A phenylalanine on one of the target's helices, flanked by an alanine and by a leucine and valine from the adjoining strand, gave this binding site an oily center. The target was a SnoaL-like domain-containing protein from Acrocarpospora, and the binder an 88-residue helical miniprotein. All structures and binding effects described here were computed, not measured.

Target sequence: MDLHARYANAIDDGDAEAWARCFTPDGVLRTNRPLEVTGRLALRAFAESWIASRPGPSRHITWHHLVLEAELAGRCSAGLLVTTAEGVSMSYTAVYRDRFERVRAEWLLKERVVAIDRPERWER

Starting binder: MSEEEIKEEINAIKFLIQKLDIIIEDIEKSGKISDKELKQLEFIYKMLKEAYKKLKKSSGESVKKYLKELKKYIKEVKKILEEEKKKR

In silico complex, binder last:
């Protein structure tokens, strides 16, 4: 199972627990708005708040994945689509910069840095 | 609570306070509270109160100072929510 897919499916399905478990127990989400969320309890609270406040069904998308396996690091482009009564819009674009940890046969996020493009334009 | 559980609660509170500060800054700039921001403030209020209850049961010296600060944030969010409810 691909970590990028598990992450996106979990948050878009409204499953905050599954989303938080995509991170290591001490995993960190950081953004350039700025926000730092450390540990699964905090990550779950972040996801719950995000799910509760989204304006409609969401689709997190990622593309142009680069994984540096020896360094346990990755980079990809990211975007957020949202559907409301008014239609479908791309809410933002961003770059994800990742550090991974391998646990048994799975890859988990040790850190995800979300660099949102033109962050001043996005409602927080 | 175990020491690890206390650490997790503190990290969750740190996230909630960071988010609260961002929301307050945005409200001050815009001069209004959006529907999204209102939902986020209501969530933060609920979560801060839950965290306060858990930590209060823990009763360590290292927690007392933090509980005092947390109570101040809870009162601040409550005031914001009550004032916005009157406007709507």
């Amino acid at each position: 199972m691909d970590l990028h897919a598990r992450y996106a499916n979990a948050i878009d399905d409204g499953d905050a627990e599954a989303w938080a478990r995509c991170f290591t127990p001490d995993g960190v989400l950081r953004t350039n708005r700025p926000l730092e969320v450390t540990g699964r309890l905090a990550l779950r609270a972040f996801a719950e708040s995000w799910i509760a406040s989204r304006p409609g069904p969401s689709r997190h998308i990622t593309w142009h994945h680069l994984v540096l396996e020896a360094e346990l690091a990755g980079r990809c482009s990211a975007g957020l689509l949202v559907t409301t009564a008014e239609g479908v819009s791309m809410s933002y674009t961003a770059v994800y910069r990742d550090r991974f940890e391998r646990v048994r046969a799975e890859w988990l996020l040790k850190e995800r840095v979300v660099a949102i493009d033109r962050p001043e334009r996005w409602e927080r | 609570m175990s020491e690890e559980e206390i650490k997790e609660e503190i990290n969750a509170i740190k996230f909630l306070i960071q988010k609260l500060d961002i929301i307050i800054e945005d409200i001050e700039k815009s001069g209004k509270i959006s529907d999204k921001e209102l939902k986020q403030l209501e969530f933060i209020y609920k979560m801060l109160k839950e965290a306060y209850k858990k930590l209060k049961k823990s009763s360590g010296e290292s927690v007392k100072k933090y509980l005092k600060e947390l109570k101040k944030y809870i009162k601040e969010v409550k005031k914001i929510l009550e004032e916005e409810k009157k406007k709507r």

The binder's first helix laid Phe15 against that center, formed by the target's Leu35, Val37, Ala45 and Phe46. Its second helix ran past the target's Glu48, Ser49 and Ser53. Each trial mutated the best binder so far, called the template.

In the first trial, Lys19 to Tyr with Phe43 to Ile sharply lowered predicted affinity. On the first helix, the lysine had grazed the target's Leu35 and Arg124, whereas tyrosine rested on Leu35. On the second, isoleucine traded the ring's contacts with target Ala45 and Glu48 for Ala52, keeping Ser49. Either mutation could have been responsible.

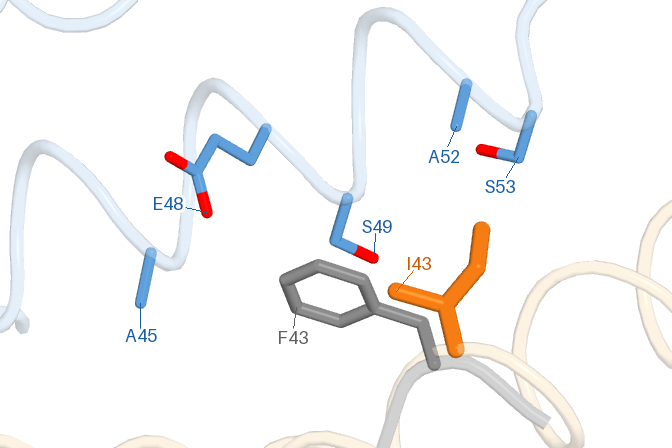
Phe43 to Ile near target Ala45, Glu48, Ser49 and Ala52, with the old side chain gray, the new orange and the target blue. Here and below, any dashes link polar atoms that lie close in one sampled model; a bond that most other predictions lack is treated as absent in the text.

The complex bearing Lys39 to Glu, on the second helix, was predicted to be looser than the template's. Lysine had brushed the target's Ala52 and Ser53, glutamate only Ala52. Such faint contacts explained little, though a negative charge may be unwelcome near the end of a target helix.

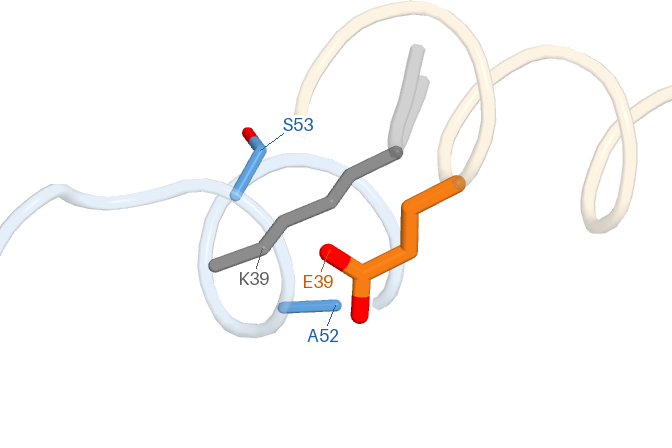
Lys39 to Glu beside target Ala52 and Ser53.

Modeling suggested that Lys19 to Ile with Ser34 to Arg greatly loosened binding. The binder's Ser34, in the loop between the helices, had hydrogen-bonded to target Glu123. The variant could not be placed reliably, so neither new side chain could be judged.

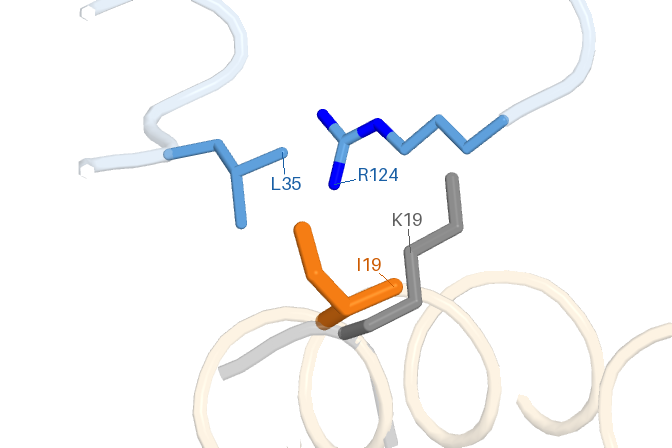
Lys19 to Ile, overlaid on the template's pose, near target Leu35 and Arg124.

For Ile22 to Leu with Lys36 to Gln, the forecast was a gain in affinity. Position 22, on the first helix, left the target's Arg124 for light contact with Arg33, Pro34 and Leu35. Position 36, on the second, left target Glu123 to lie against Ser53 and hydrogen-bond to its backbone. A glutamine amide suits an exposed backbone group, but the credit could not be divided. Both mutations entered the template.

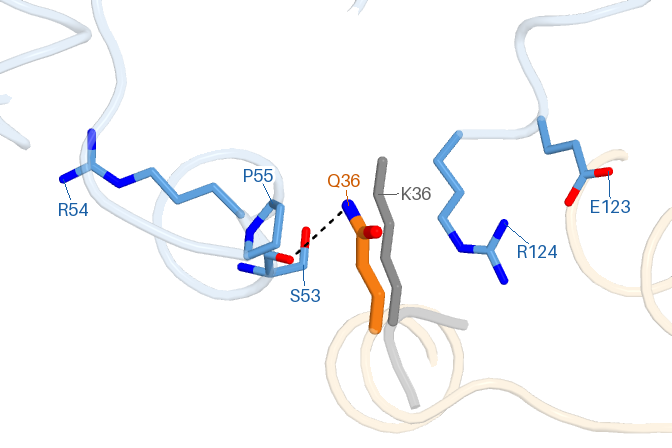
Lys36 to Gln among target Ser53, Arg54, Glu123 and Arg124.

When Gln40 to Lys was introduced on the second helix, predicted affinity fell. Glutamine had hydrogen-bonded to target Ser53. Lysine still touched that serine but bonded instead to the backbone of Arg124, which the binder's Lys19 and Leu22 also reached. The lost bond was apparently worth more than these additions.

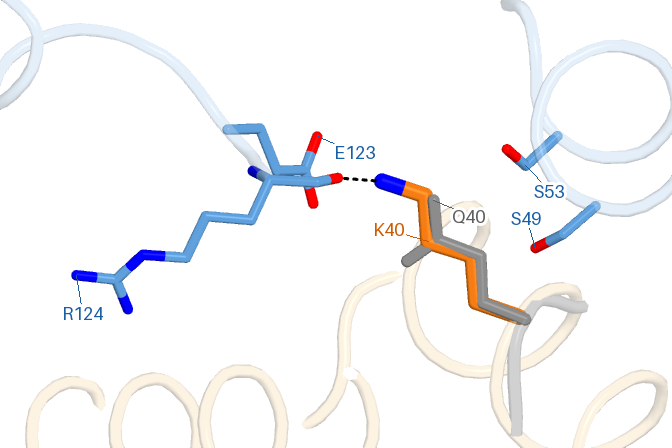
Gln40 to Lys near target Ser53 and Arg124.

With Glu8 to Asp and Phe15 to Met, the modeled complex was about as tight as before, and the template stayed. Aspartate, like glutamate, leaned on the target's Leu41. Methionine lost target Leu35 but kept Val37, Ala45 and Phe46, while the binder's Lys19 gained contact with Phe46 and a hydrogen bond to Ser49. A long, flexible side chain seemed able to stand in for the ring.

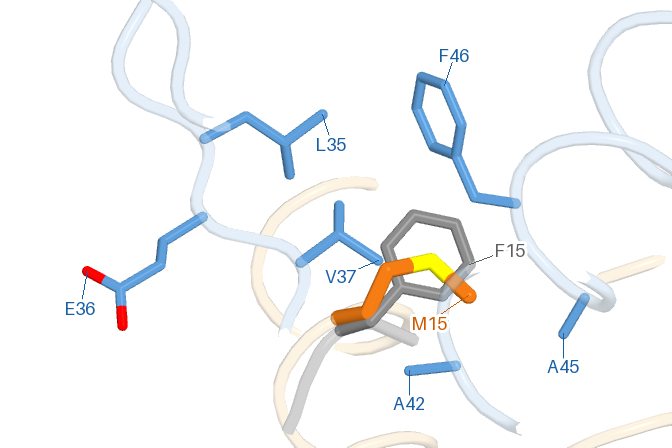
Phe15 to Met against target Leu35, Val37, Ala45 and Phe46.

The calculations indicated that Phe15 to Leu with Leu22 to Tyr weakened binding severely. One shortened the side chain at the oily center, and the other added bulk beside the target's Arg33 and Pro34. No dependable binding geometry emerged to tell their effects apart.

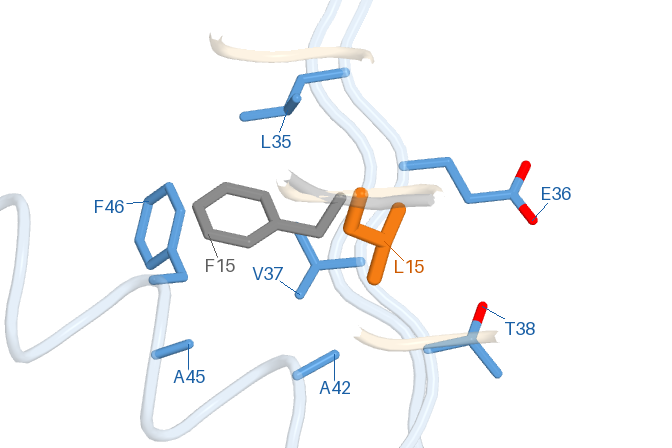
Phe15 to Leu, overlaid on the template's pose, near target Leu35, Val37 and Phe46.

The likely result of Lys19 to Glu alone was a large loss of affinity. The lysine had sat near the target's like-charged Arg33, so reversing its charge might have seemed helpful, yet the model found no convincing placement. The contacts did not explain this, although every variant lacking that lysine fared badly.

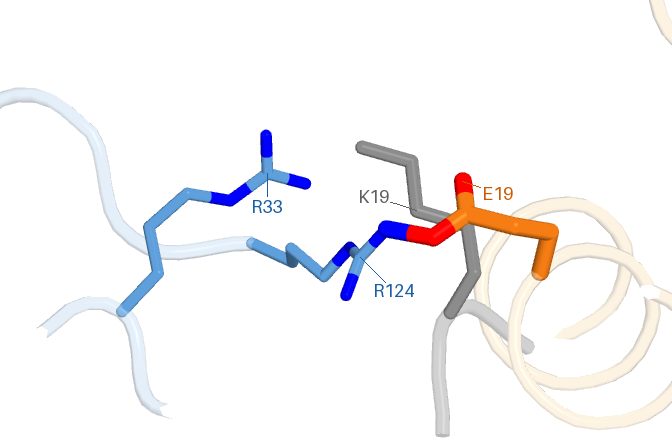
Lys19 to Glu near target Arg33 and Arg124.

Putting Asp26 to Tyr into the first helix reduced computed affinity. Aspartate had been close to the target's negatively charged Glu123, and tyrosine lay against that residue instead. Removing an apparent repulsion did not pay, perhaps because a ring gains little on so polar a surface.

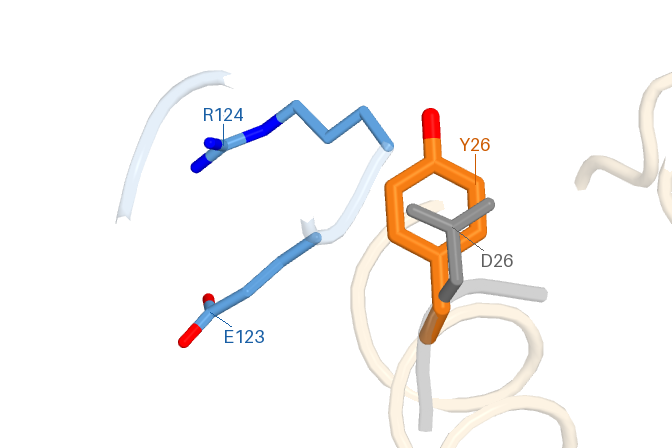
Asp26 to Tyr beside target Glu123 and Arg124.

A binder carrying Glu8 to Phe and Glu9 to Lys was expected to form a far looser complex. Glu8 had rested on the target's Leu41, and Glu9 had skimmed it. The variant's position was uncertain, leaving open whether the added bulk or the altered charge mattered.

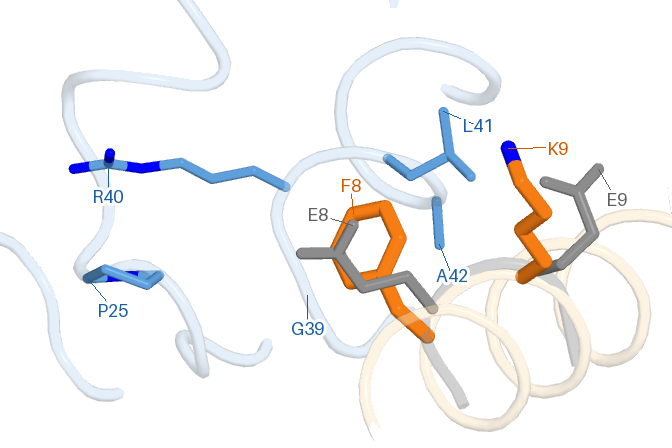
Glu8 to Phe and Glu9 to Lys, overlaid on the template's pose, near target Arg40 and Leu41.

According to the model, Asp26 to Trp with Phe43 to Tyr loosened binding greatly. Tryptophan lay against target Arg124. Tyrosine kept the phenylalanine's contacts with target Ala45, Glu48 and Ser49, adding hydrogen bonds to Glu48 and the Ala45 backbone. The contacts looked better than the outcome, a reminder that new hydrogen bonds must repay the cost of displacing water. Neither mutation could be blamed alone.

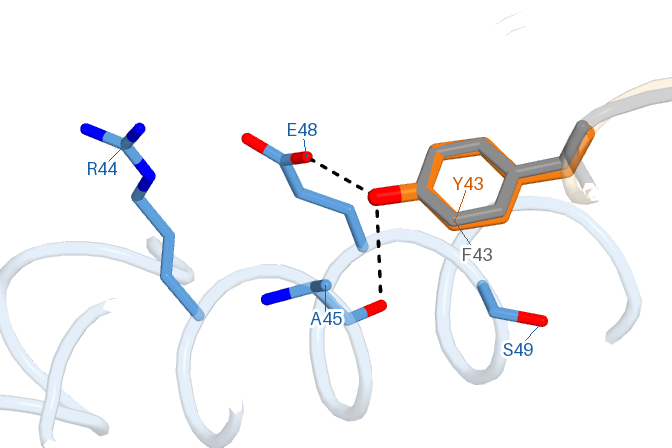
Phe43 to Tyr against target Ala45, Glu48 and Ser49.

Phe15 to Leu with Gln36 to Ser probably meant a steep drop in affinity, and no trustworthy complex was obtained. Both shortened side chains that had engaged the target, one at the oily center and the other at the Ser53 backbone.

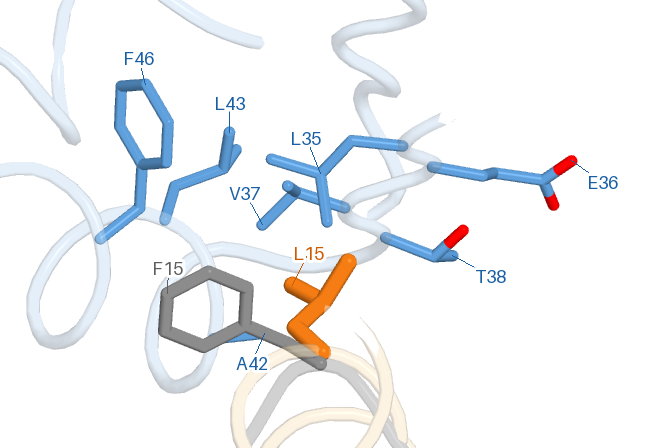
Phe15 to Leu, overlaid on the template's pose, near target Leu35, Val37 and Phe46.

When Phe15 to Ile was made by itself, predicted affinity plunged, again without a reliable placement. Oiliness alone was therefore insufficient. Isoleucine, short and branched near the backbone, presumably could not span the target's Leu35, Val37, Ala45 and Phe46.

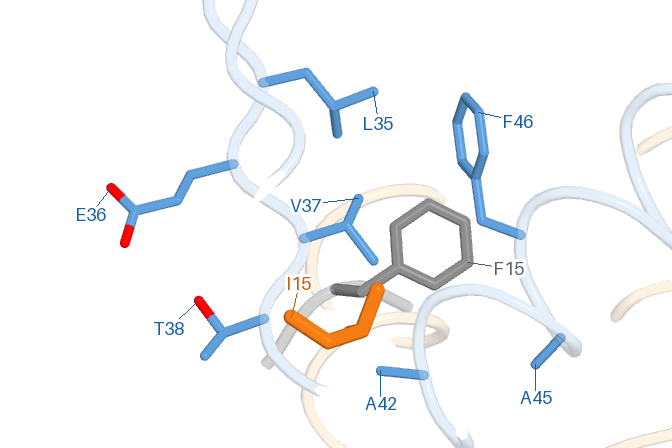
Phe15 to Ile near target Leu35, Val37, Ala45 and Phe46.

The complex with Glu9 to Asp was computed to be looser than the template's. Both side chains only grazed target Leu41, so the contacts offered no explanation. Aspartate's poorer fit within helices may have contributed.

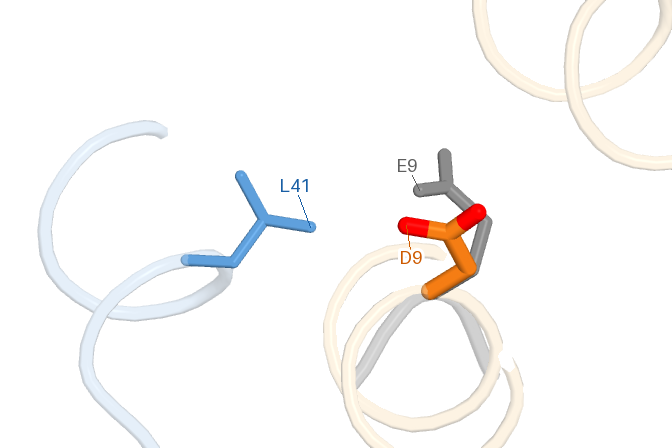
Glu9 to Asp beside target Leu41.

Modeling indicated that Ala12 to Val, on the first helix, tightened binding. Valine touched the target's Leu41 and Ala42, as alanine had, and the binder's neighboring Asn11 gained a hydrogen bond to the backbone of target Thr38. The extra methyl groups plausibly filled spare room against these nonpolar residues. This variant became the template.

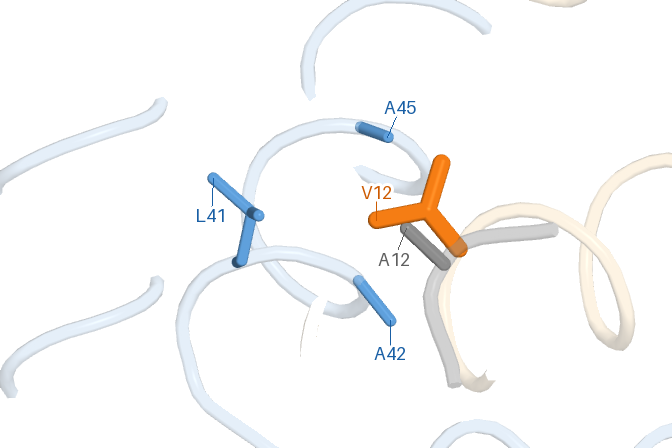
Ala12 to Val against target Leu41, Ala42 and Ala45.

For Phe15 to Tyr, the prediction was no real difference, and phenylalanine was retained. The new ring met the same target residues. The binder's Leu22 settled onto target Pro34 and Leu35, while its Asn11 lost the bond to Thr38. The center evidently tolerated a hydroxyl without rewarding it.

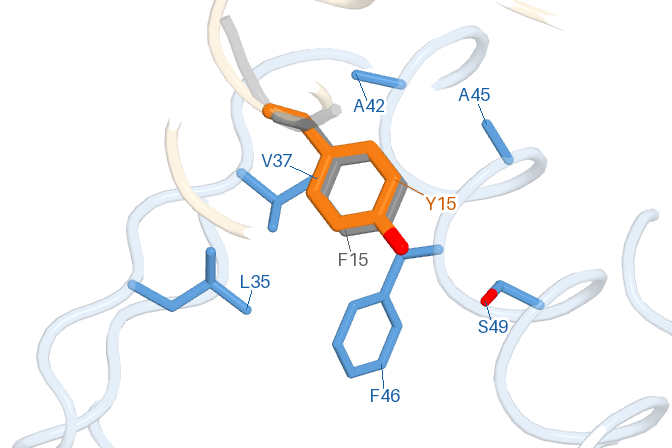
Phe15 to Tyr against target Leu35, Val37, Ala45 and Phe46.

The best design thus combined Ala12 to Val, Ile22 to Leu and Lys36 to Gln. It was predicted to bind far better than the starting binder, with a confidently modeled interface.

Final binder: MSEEEIKEEINVIKFLIQKLDLIIEDIEKSGKISDQELKQLEFIYKMLKEAYKKLKKSSGESVKKYLKELKKYIKEVKKILEEEKKKR

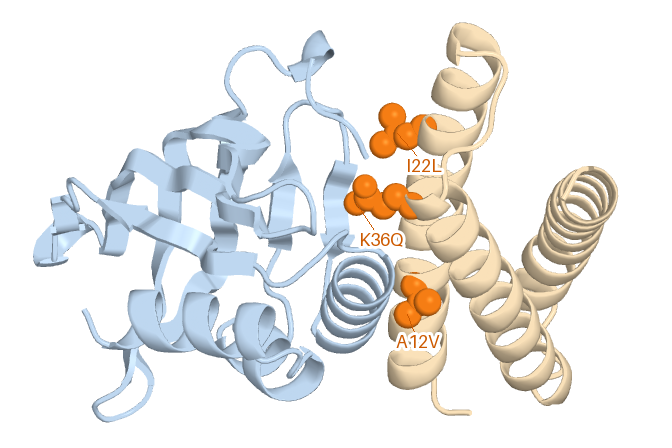
The final complex, with the target pale blue, the binder pale orange and the side chains that differ from the start as orange spheres.

The predictions favored a binder that covered the target's oily center with a long or aromatic side chain at position 15. Phenylalanine and tyrosine served, as did methionine in a paired trial, whereas isoleucine and both leucine-bearing variants did poorly. Nearby, valine suited position 12 better than alanine against target Leu41 and Ala42.

Around this core, the favored design made hydrogen bonds with neutral amides: binder Asn11 and Gln18 to the backbone of target Thr38 and Glu36, and binder Gln36 and Gln40 to target Ser53. The binder's Leu22 rested on target Arg33, and its Phe43 on Glu48 and Ser49, although neither position was tested alone. The models also favored keeping the binder's Glu9, Lys19 and Lys39, despite their modest contacts. They argued against aromatic bulk at position 26, lysine at 40, and charge reversals justified only by a single neighboring residue.